# Side-chain swaps in a minibinder against a bacterial UPF0102 protein

The target is the bacterial UPF0102 protein SAMN02745152_00636.

Target sequence: MTRLSDSILSEQPSKRSVGNDGENRAALFLESRGYTIIARNWRTRFGEIDIIAQKSDLLVFAEVKTLPSGGLETLAHELNLRKQKRIIETSKFFLAKHRQYNNSKIRFDVLAIDVPELEPVYHIEDAFSELV

Starting binder sequence: GETPEERRRRKRRELAELRREEAEARRKLREKRALYEKYRRRKAAVEAAGGEGAEAELARLDAILEGAEMLRAITLRRIGKIRAEIRRIRAE

Predicted structure:
């Protein structure tokens, strides 16, 4: 049995390519909202921060979650299981290295990409904070 | 330093921005409440119908409801922070 879809010249992006595209869309979204992108994929031995952005006296550490096949229940799972300590610890190393931000307000955001129930780029401001 | 008139103008700008942020957060809150109610009603319907596979569907719906409630709680916390900042600026 011959399947016509197998012979059609079309490319589906790989999961890695979709993830990179999601981060690019998140960065463009933040820029459209008046943020300046300070760094992307900022790494330490404790973890990585996907996007670091600034707006006025606010410094945002953002995680990007691209979830085209998962929907809201997958986003819920990712948010419920996320260990906030890693990104908070990594942000402290960033602040220690970049003292110009010592007086900045700090916020931890999530940008959810392609969640079917949400807008294509959904900005979850203040998604988590450092608890006691 | 900053003159009294400059301070008044700065406060006006800051309050206007915070009010815009509050309006956007309240819009998101309404959307998340609507999503929660949509899935709550679907859960009730599955509970009433019962049958084979209901347990798996209820578990999935519970995860969705928990996610919607998490988004609602985050939005409520943000609205609270915005309102506190408005009060702080007005007290300056």
């Amino acid at each position: 049995m011959t399947r016509l879809s197998d012979s059609i010249l079309s490319e589906q992006p790989s999961k890695r390519s979709v993830g990179n595209d999601g981060e690019n869309r998140a960065a463009l979204f933040l820029e459209s909202r008046g943020y300046t992108i300070i760094a992307r994929n900022w790494r330490t031995r404790f973890g990585e921060i996907d996007i670091i952005a600034q707006k006025s006296d606010l410094l945002v550490f953002a995680e990007v979650k691209t979830l085209p096949s998962g929907g809201l229940e997958t986003l819920a799972h990712e948010l419920n299981l996320r260990k906030q300590k890693r990104i908070i610890e990594t942000s402290k190393f960033f602040l220690a290295k970049h003292r110009q931000y010592n007086n900045s307000k700090i916020r931890f955001d999530v940008l959810a990409i392609d969640v079917p129930e949400l807008e294509p780029v959904y900005h979850i401001e203040d998604a988590f904070s450092e608890l006691v | 330093g900053e003159t009294p008139e400059e301070r008044r103008r700065r406060k006006r700008r800051e309050l206007a921005e915070l009010r815009r942020e509050e309006a956007e957060a309240r819009r998101k809150l309404r959307e998340k409440r609507a999503l929660y109610e949509k899935y709550r009603r679907r859960k009730a319907a599955v509970e009433a119908a019962g049958g084979e596979g209901a347990e798996a569907e209820l578990a999935r719906l519970d995860a969705i409801l928990e996610g919607a409630e998490m988004l609602r709680a985050i939005t409520l916390r943000r609205i609270g922070k915005i309102r506190a900042e408005i009060r702080r600026i007005r007290a300056e």

All structures and effects on binding described here come from computation, and none has been measured in an experiment.

## Along the two binder helices

The first mutant, Y39->F, should bind the target as well as the starting design, which serves as the template until a mutant outranks it. On binder helix 1, Y39 donates a hydrogen bond to target E117. Phenylalanine lacks the hydroxyl but still rests against that glutamate, while binder R27 loses its salt bridge to target E119. Neither polar link appears essential, and the template keeps Y39.

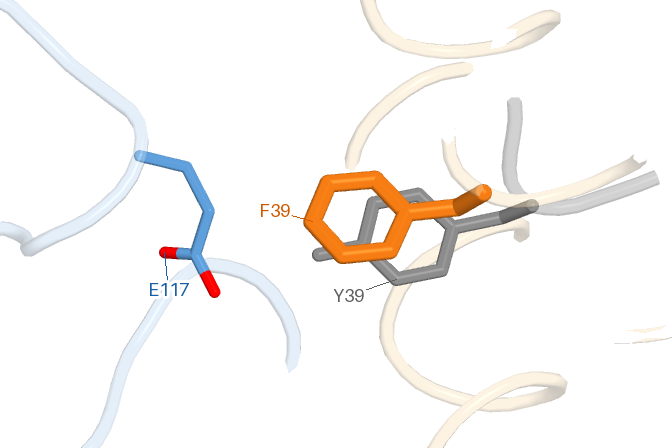
Y39->F beside target E117, with the old side chain in gray, the new one in orange and the target residue in blue. These views use one predicted model apiece and draw its polar contacts as dashes; some don't hold up in repeat predictions, and the text doesn't count them.

Swapping in A63->Y on helix 2 is predicted to leave an equally good binder. Alanine and tyrosine both lie against target E73, so the much larger ring finds no new partner. The swap is set aside.

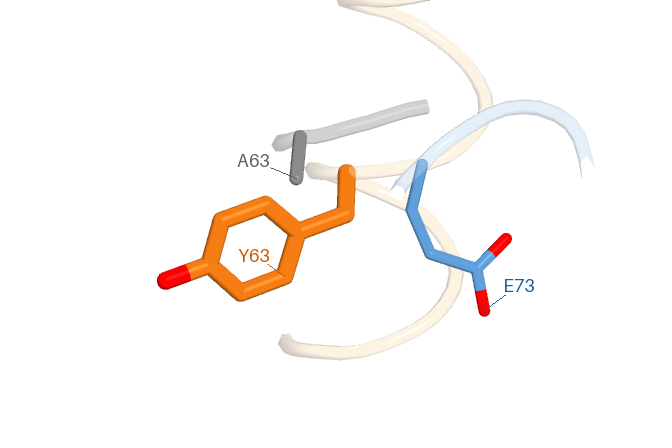
A63->Y with target E73.

M70->N, also on helix 2, is probably a neutral change. Methionine makes a hydrophobic contact with target L79, whereas the shorter, polar asparagine only grazes target A76 and N80. The lost contact seems to contribute little, and the template stays as it is.

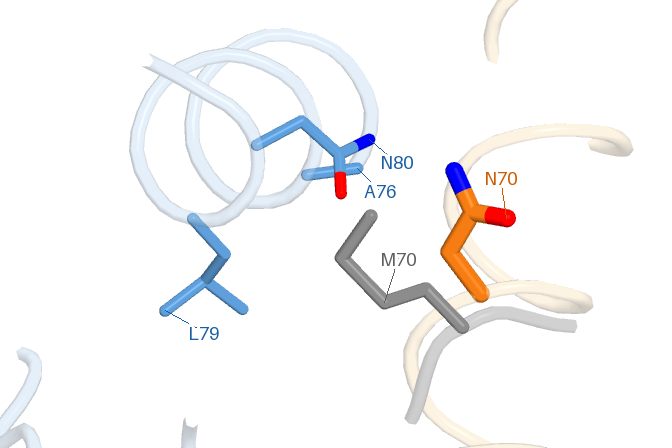
M70->N with target A76, L79 and N80.

## The charged end of helix 2

With R78->K, the binder may well hold the target less tightly. Arginine lies against target E125 and forms a salt bridge with it, although it also sits near the positive charge of target R107. Lysine keeps the bridge and avoids that like charge, but gives up the packing. This suggests that a close fit against the glutamate matters beyond charge pairing. Lysine is not adopted.

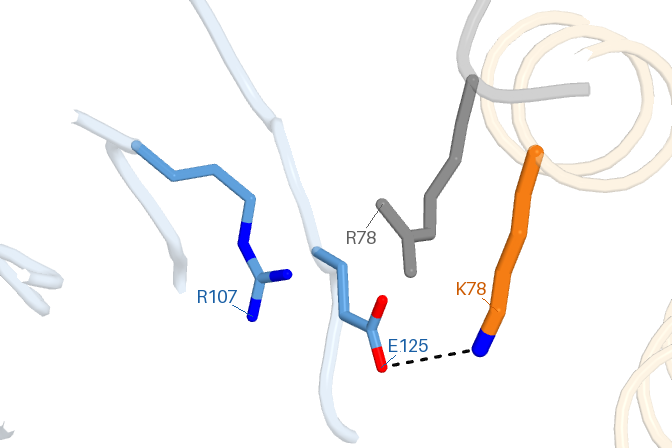
R78->K with target R107 and E125.

E85->K probably makes no difference to binding. The binder's glutamate pairs with target K105, and the lysine that replaces it has no lasting contact with the target. Salt bridges at the edge of an interface often add little because water competes for both charges, which may be the case here. The template retains E85.

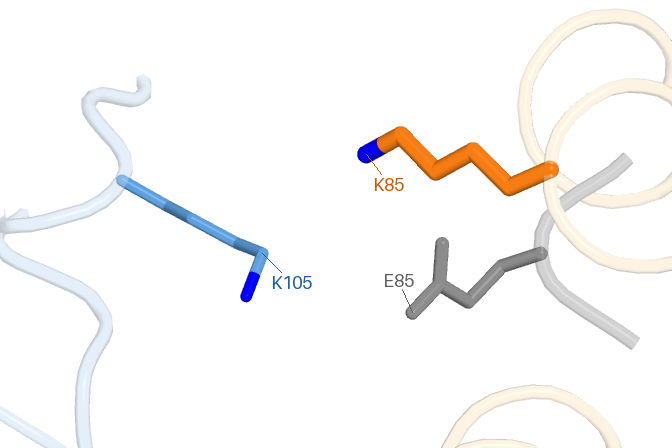
E85->K with target K105.

## Facing target Y122 and L72

Given K28->E on helix 1, the mutant is expected to equal the template in binding. Lysine leans on target Y122 and hydrogen bonds to the backbone of target H123. Glutamate does neither and lands near the negative charge of target E125.

Elsewhere, binder R27 loses its bridge to target E119, but like-charge pairings also disappear, between binder E31 and target E119 and between binder R78 and target R107. Losses and relief may cancel out. K28 stays.

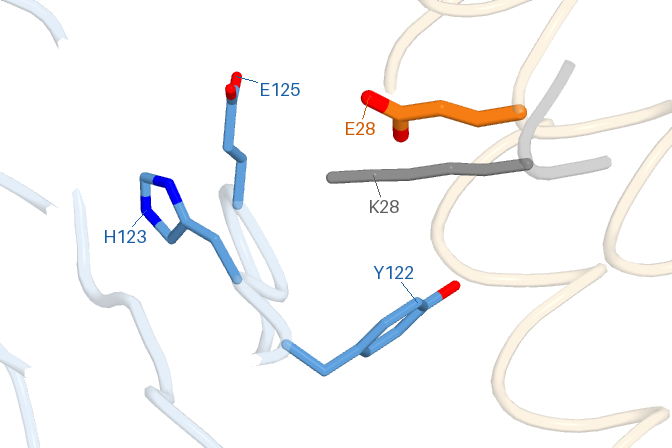
K28->E with target Y122, H123 and E125.

The I64->Y mutant should bind about as tightly as the template. From helix 2, isoleucine touches both L72 and E73 of the target, while tyrosine keeps only the contact with E73. The broader ring may make up for the missing leucine contact, but it offers no evident advantage and is not kept.

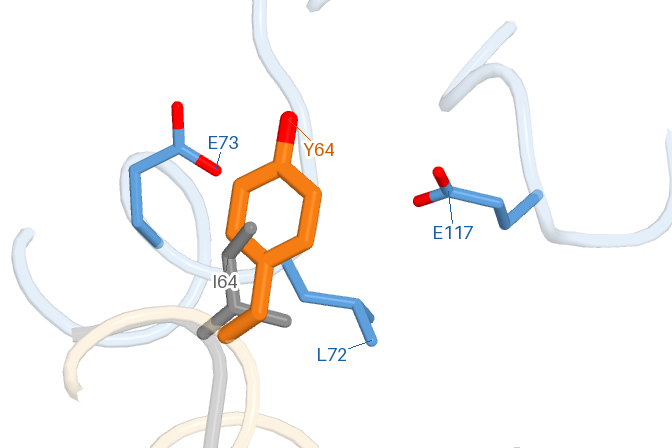
I64->Y with target L72, E73 and E117.

## The target's acidic loops

Swapping in R78->H is predicted to make a stronger binder. Histidine gives up arginine's salt bridge to target E125, but it fits against both E125 and its neighbor D126, and the like-charge pairing with target R107 is gone.

Lysine also escapes that repulsion and yet ranks lower, so charge relief alone is an unlikely explanation. Packing against the loop, which lysine loses and histidine extends, fits all three residues better. The H78 mutant becomes the template.

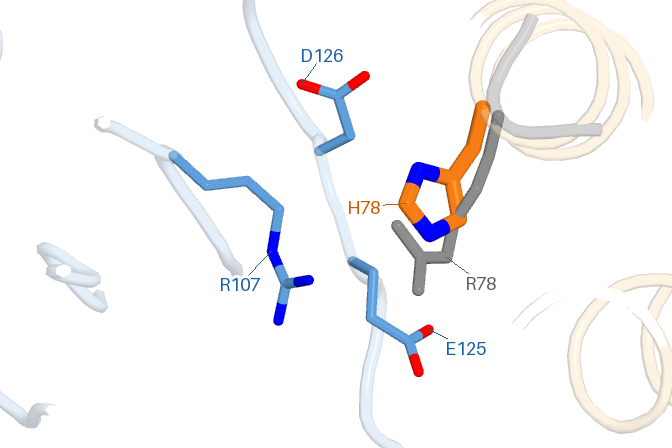
R78->H with target R107, E125 and D126.

L35->H on helix 1 is probably neutral relative to this new template. Leucine rests on target E117, and histidine keeps that contact while adding a hydrogen bond to the same residue's backbone. Losses elsewhere may offset the gain, since binder R27, I64 and M70 let go of target E119, E73 and N80, respectively. L35 remains.

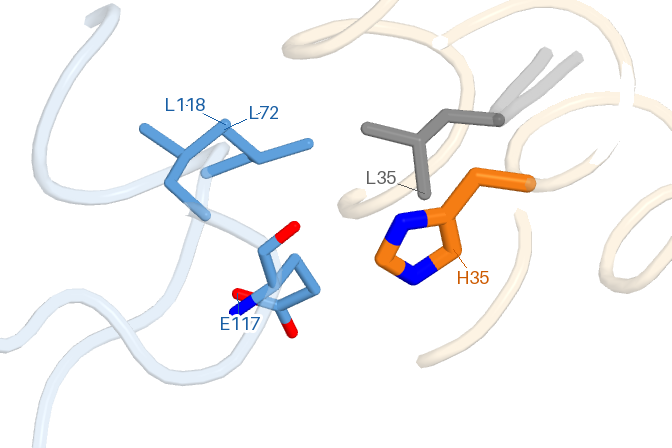
L35->H with target L72, E117 and L118.

With Y39->N, the binder may well hold the target just as before. In this template, tyrosine both lies against target E117 and hydrogen bonds to it. The short asparagine makes no consistent contact, and binder I64 also slips off target E73. Taken with the phenylalanine mutant, this suggests that neither the hydroxyl nor the ring is critical. The template is unchanged.

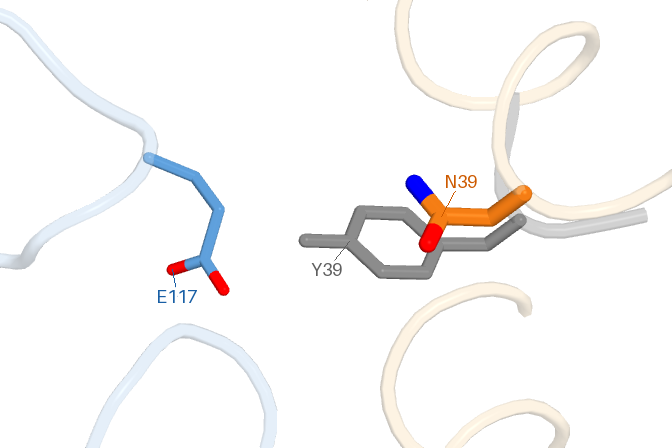
Y39->N with target E117.

## The hydrophobic center

L71->W probably impairs binding severely. Leucine, midway along helix 2, nestles against target L75 and I124. Tryptophan keeps both and also reaches target L72, A76 and L79, while the neighboring binder residue M70 loses touch with target L79 and N80.

Touching more residues need not mean fitting better. Because M70->N is tolerated, the lost methionine contacts are unlikely to explain so large a drop. More plausibly, the indole is too bulky for this site and disturbs how the helix sits. The template keeps L71.

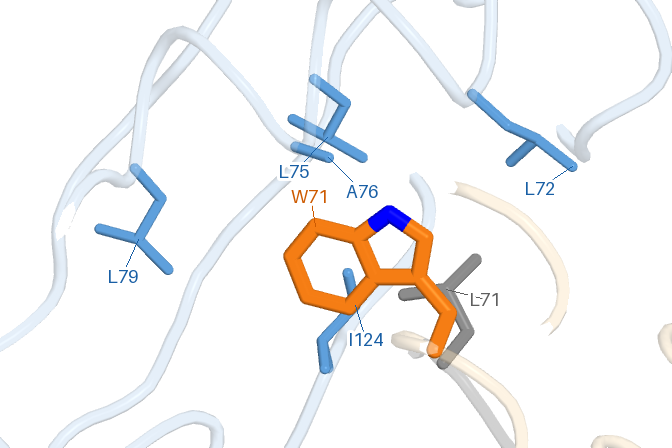
L71->W with target L72, L75, A76, L79 and I124.

## The early turns of helix 1

Given E21->G, the mutant is expected to match the template in binding. Neither residue engages the target consistently in this comparison. Elsewhere, binder H78 gains a hydrogen bond to target D126, and binder E14 comes near the like charge of target D57. Glycine tends to destabilize helices, but no net cost shows here. The swap is not carried forward.

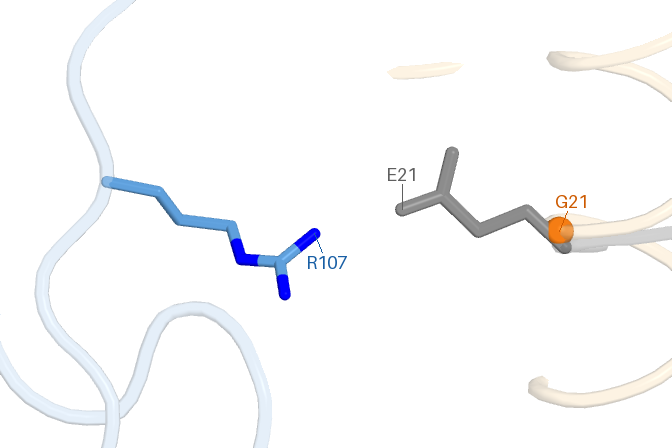
E21->G with target R107.

The E17->A mutant should bind as well as the template. Alanine removes a salt bridge to target K55 and puts no contact in its place. As at binder position 85, an outlying charge pair appears dispensable. E17 is retained.

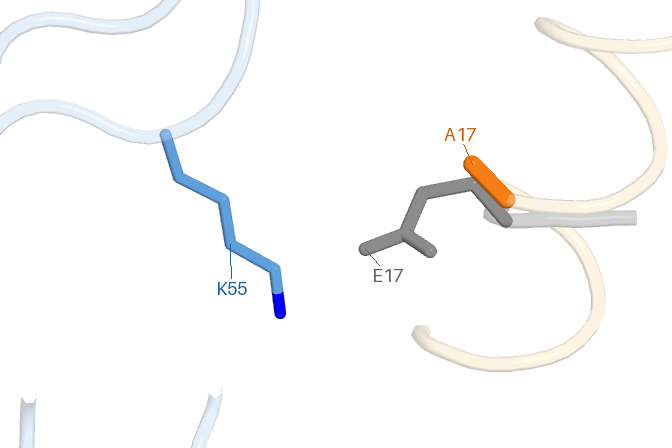
E17->A with target K55.

## Beside the target helix at L72 and E73

Swapping in A63->R is predicted to leave binding as it is. In this template, alanine only brushes target E73 and A76, whereas arginine lies along E73 and forms a salt bridge with it. The cost of ordering and desolvating a long, charged side chain may use up what the bridge provides. Alanine stays.

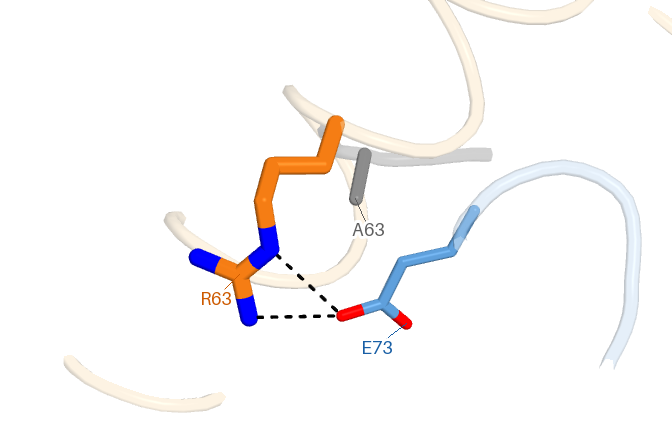
A63->R with target E73.

A68->L on helix 2 probably yields a better binder. Alanine has no regular contact with the target, and leucine just reaches target L72. So light a touch does not fully explain the gain, though leucine might fill space at the edge of the hydrophobic patch or steady the binder's own helices. L68 joins H78 in the template.

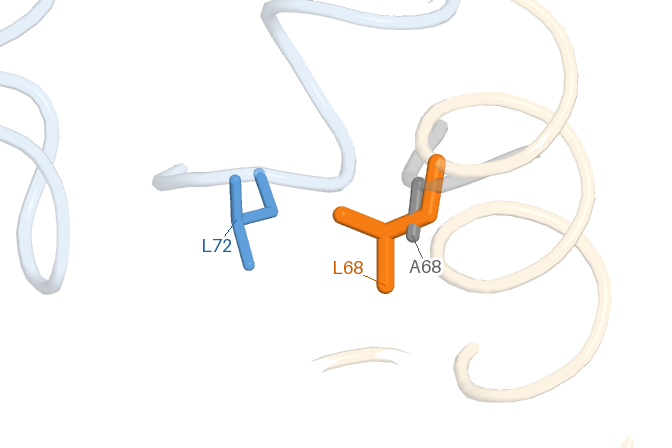
A68->L with target L72.

## Beside the target strand at Y122

With K32->L on helix 1, the binder may well grip the target more tightly. Lysine hydrogen bonds to target Y122, while leucine makes only glancing contact with it, so the contacts alone do not account for the result. One possibility is that a nonpolar side chain is easier to accommodate beside the ring than a charge that must shed water. The swap is kept.

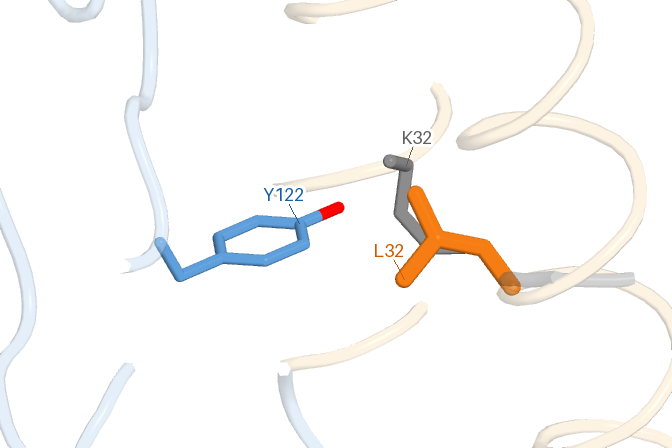
K32->L with target Y122.

## The whole interface

The best design overall carries R78->H, A68->L and K32->L. It is predicted to bind far better than the starting design, and its interface is modelled with confidence.

Final binder sequence: GETPEERRRRKRRELAELRREEAEARRKLRELRALYEKYRRRKAAVEAAGGEGAEAELARLDAILEGLEMLRAITLRHIGKIRAEIRRIRAE

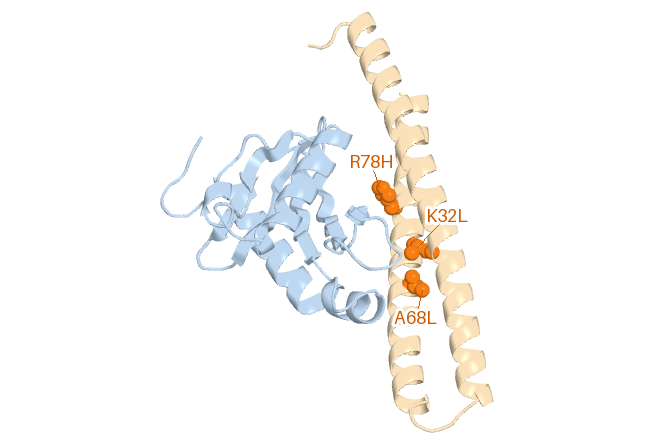
The final complex, with the target in pale blue, the binder in pale orange and the side chains from K32->L, A68->L and R78->H as orange spheres.

The predictions favor a binder that lays medium-sized aliphatic side chains across the target's hydrophobic surface. In the final model, binder L71 meets target L75, Y122 and I124, flanked by binder I64 on target L72 and binder I74 on target I124 and A127. Position 71 appears sensitive to size and suits leucine, while position 74 is untested. Leucine is also favored at binder positions 32 and 68, despite its slight direct contact at both.

At the target's E125 and D126 loop, the predictions prefer histidine at binder position 78, then arginine, then lysine, an order that seems to follow packing more than charge. Binder R77 and K81 pair with target D126 in the final model, but no swap tests their contribution.

Binder positions 17, 21, 28, 35, 39, 63, 64, 70 and 85 tolerate the swaps tried, and adding or removing a peripheral salt bridge does little to predicted binding. The changes to avoid, by these predictions, are a ring as bulky as tryptophan at position 71 and a side chain at position 78 that pairs with target E125 by charge without fitting against it.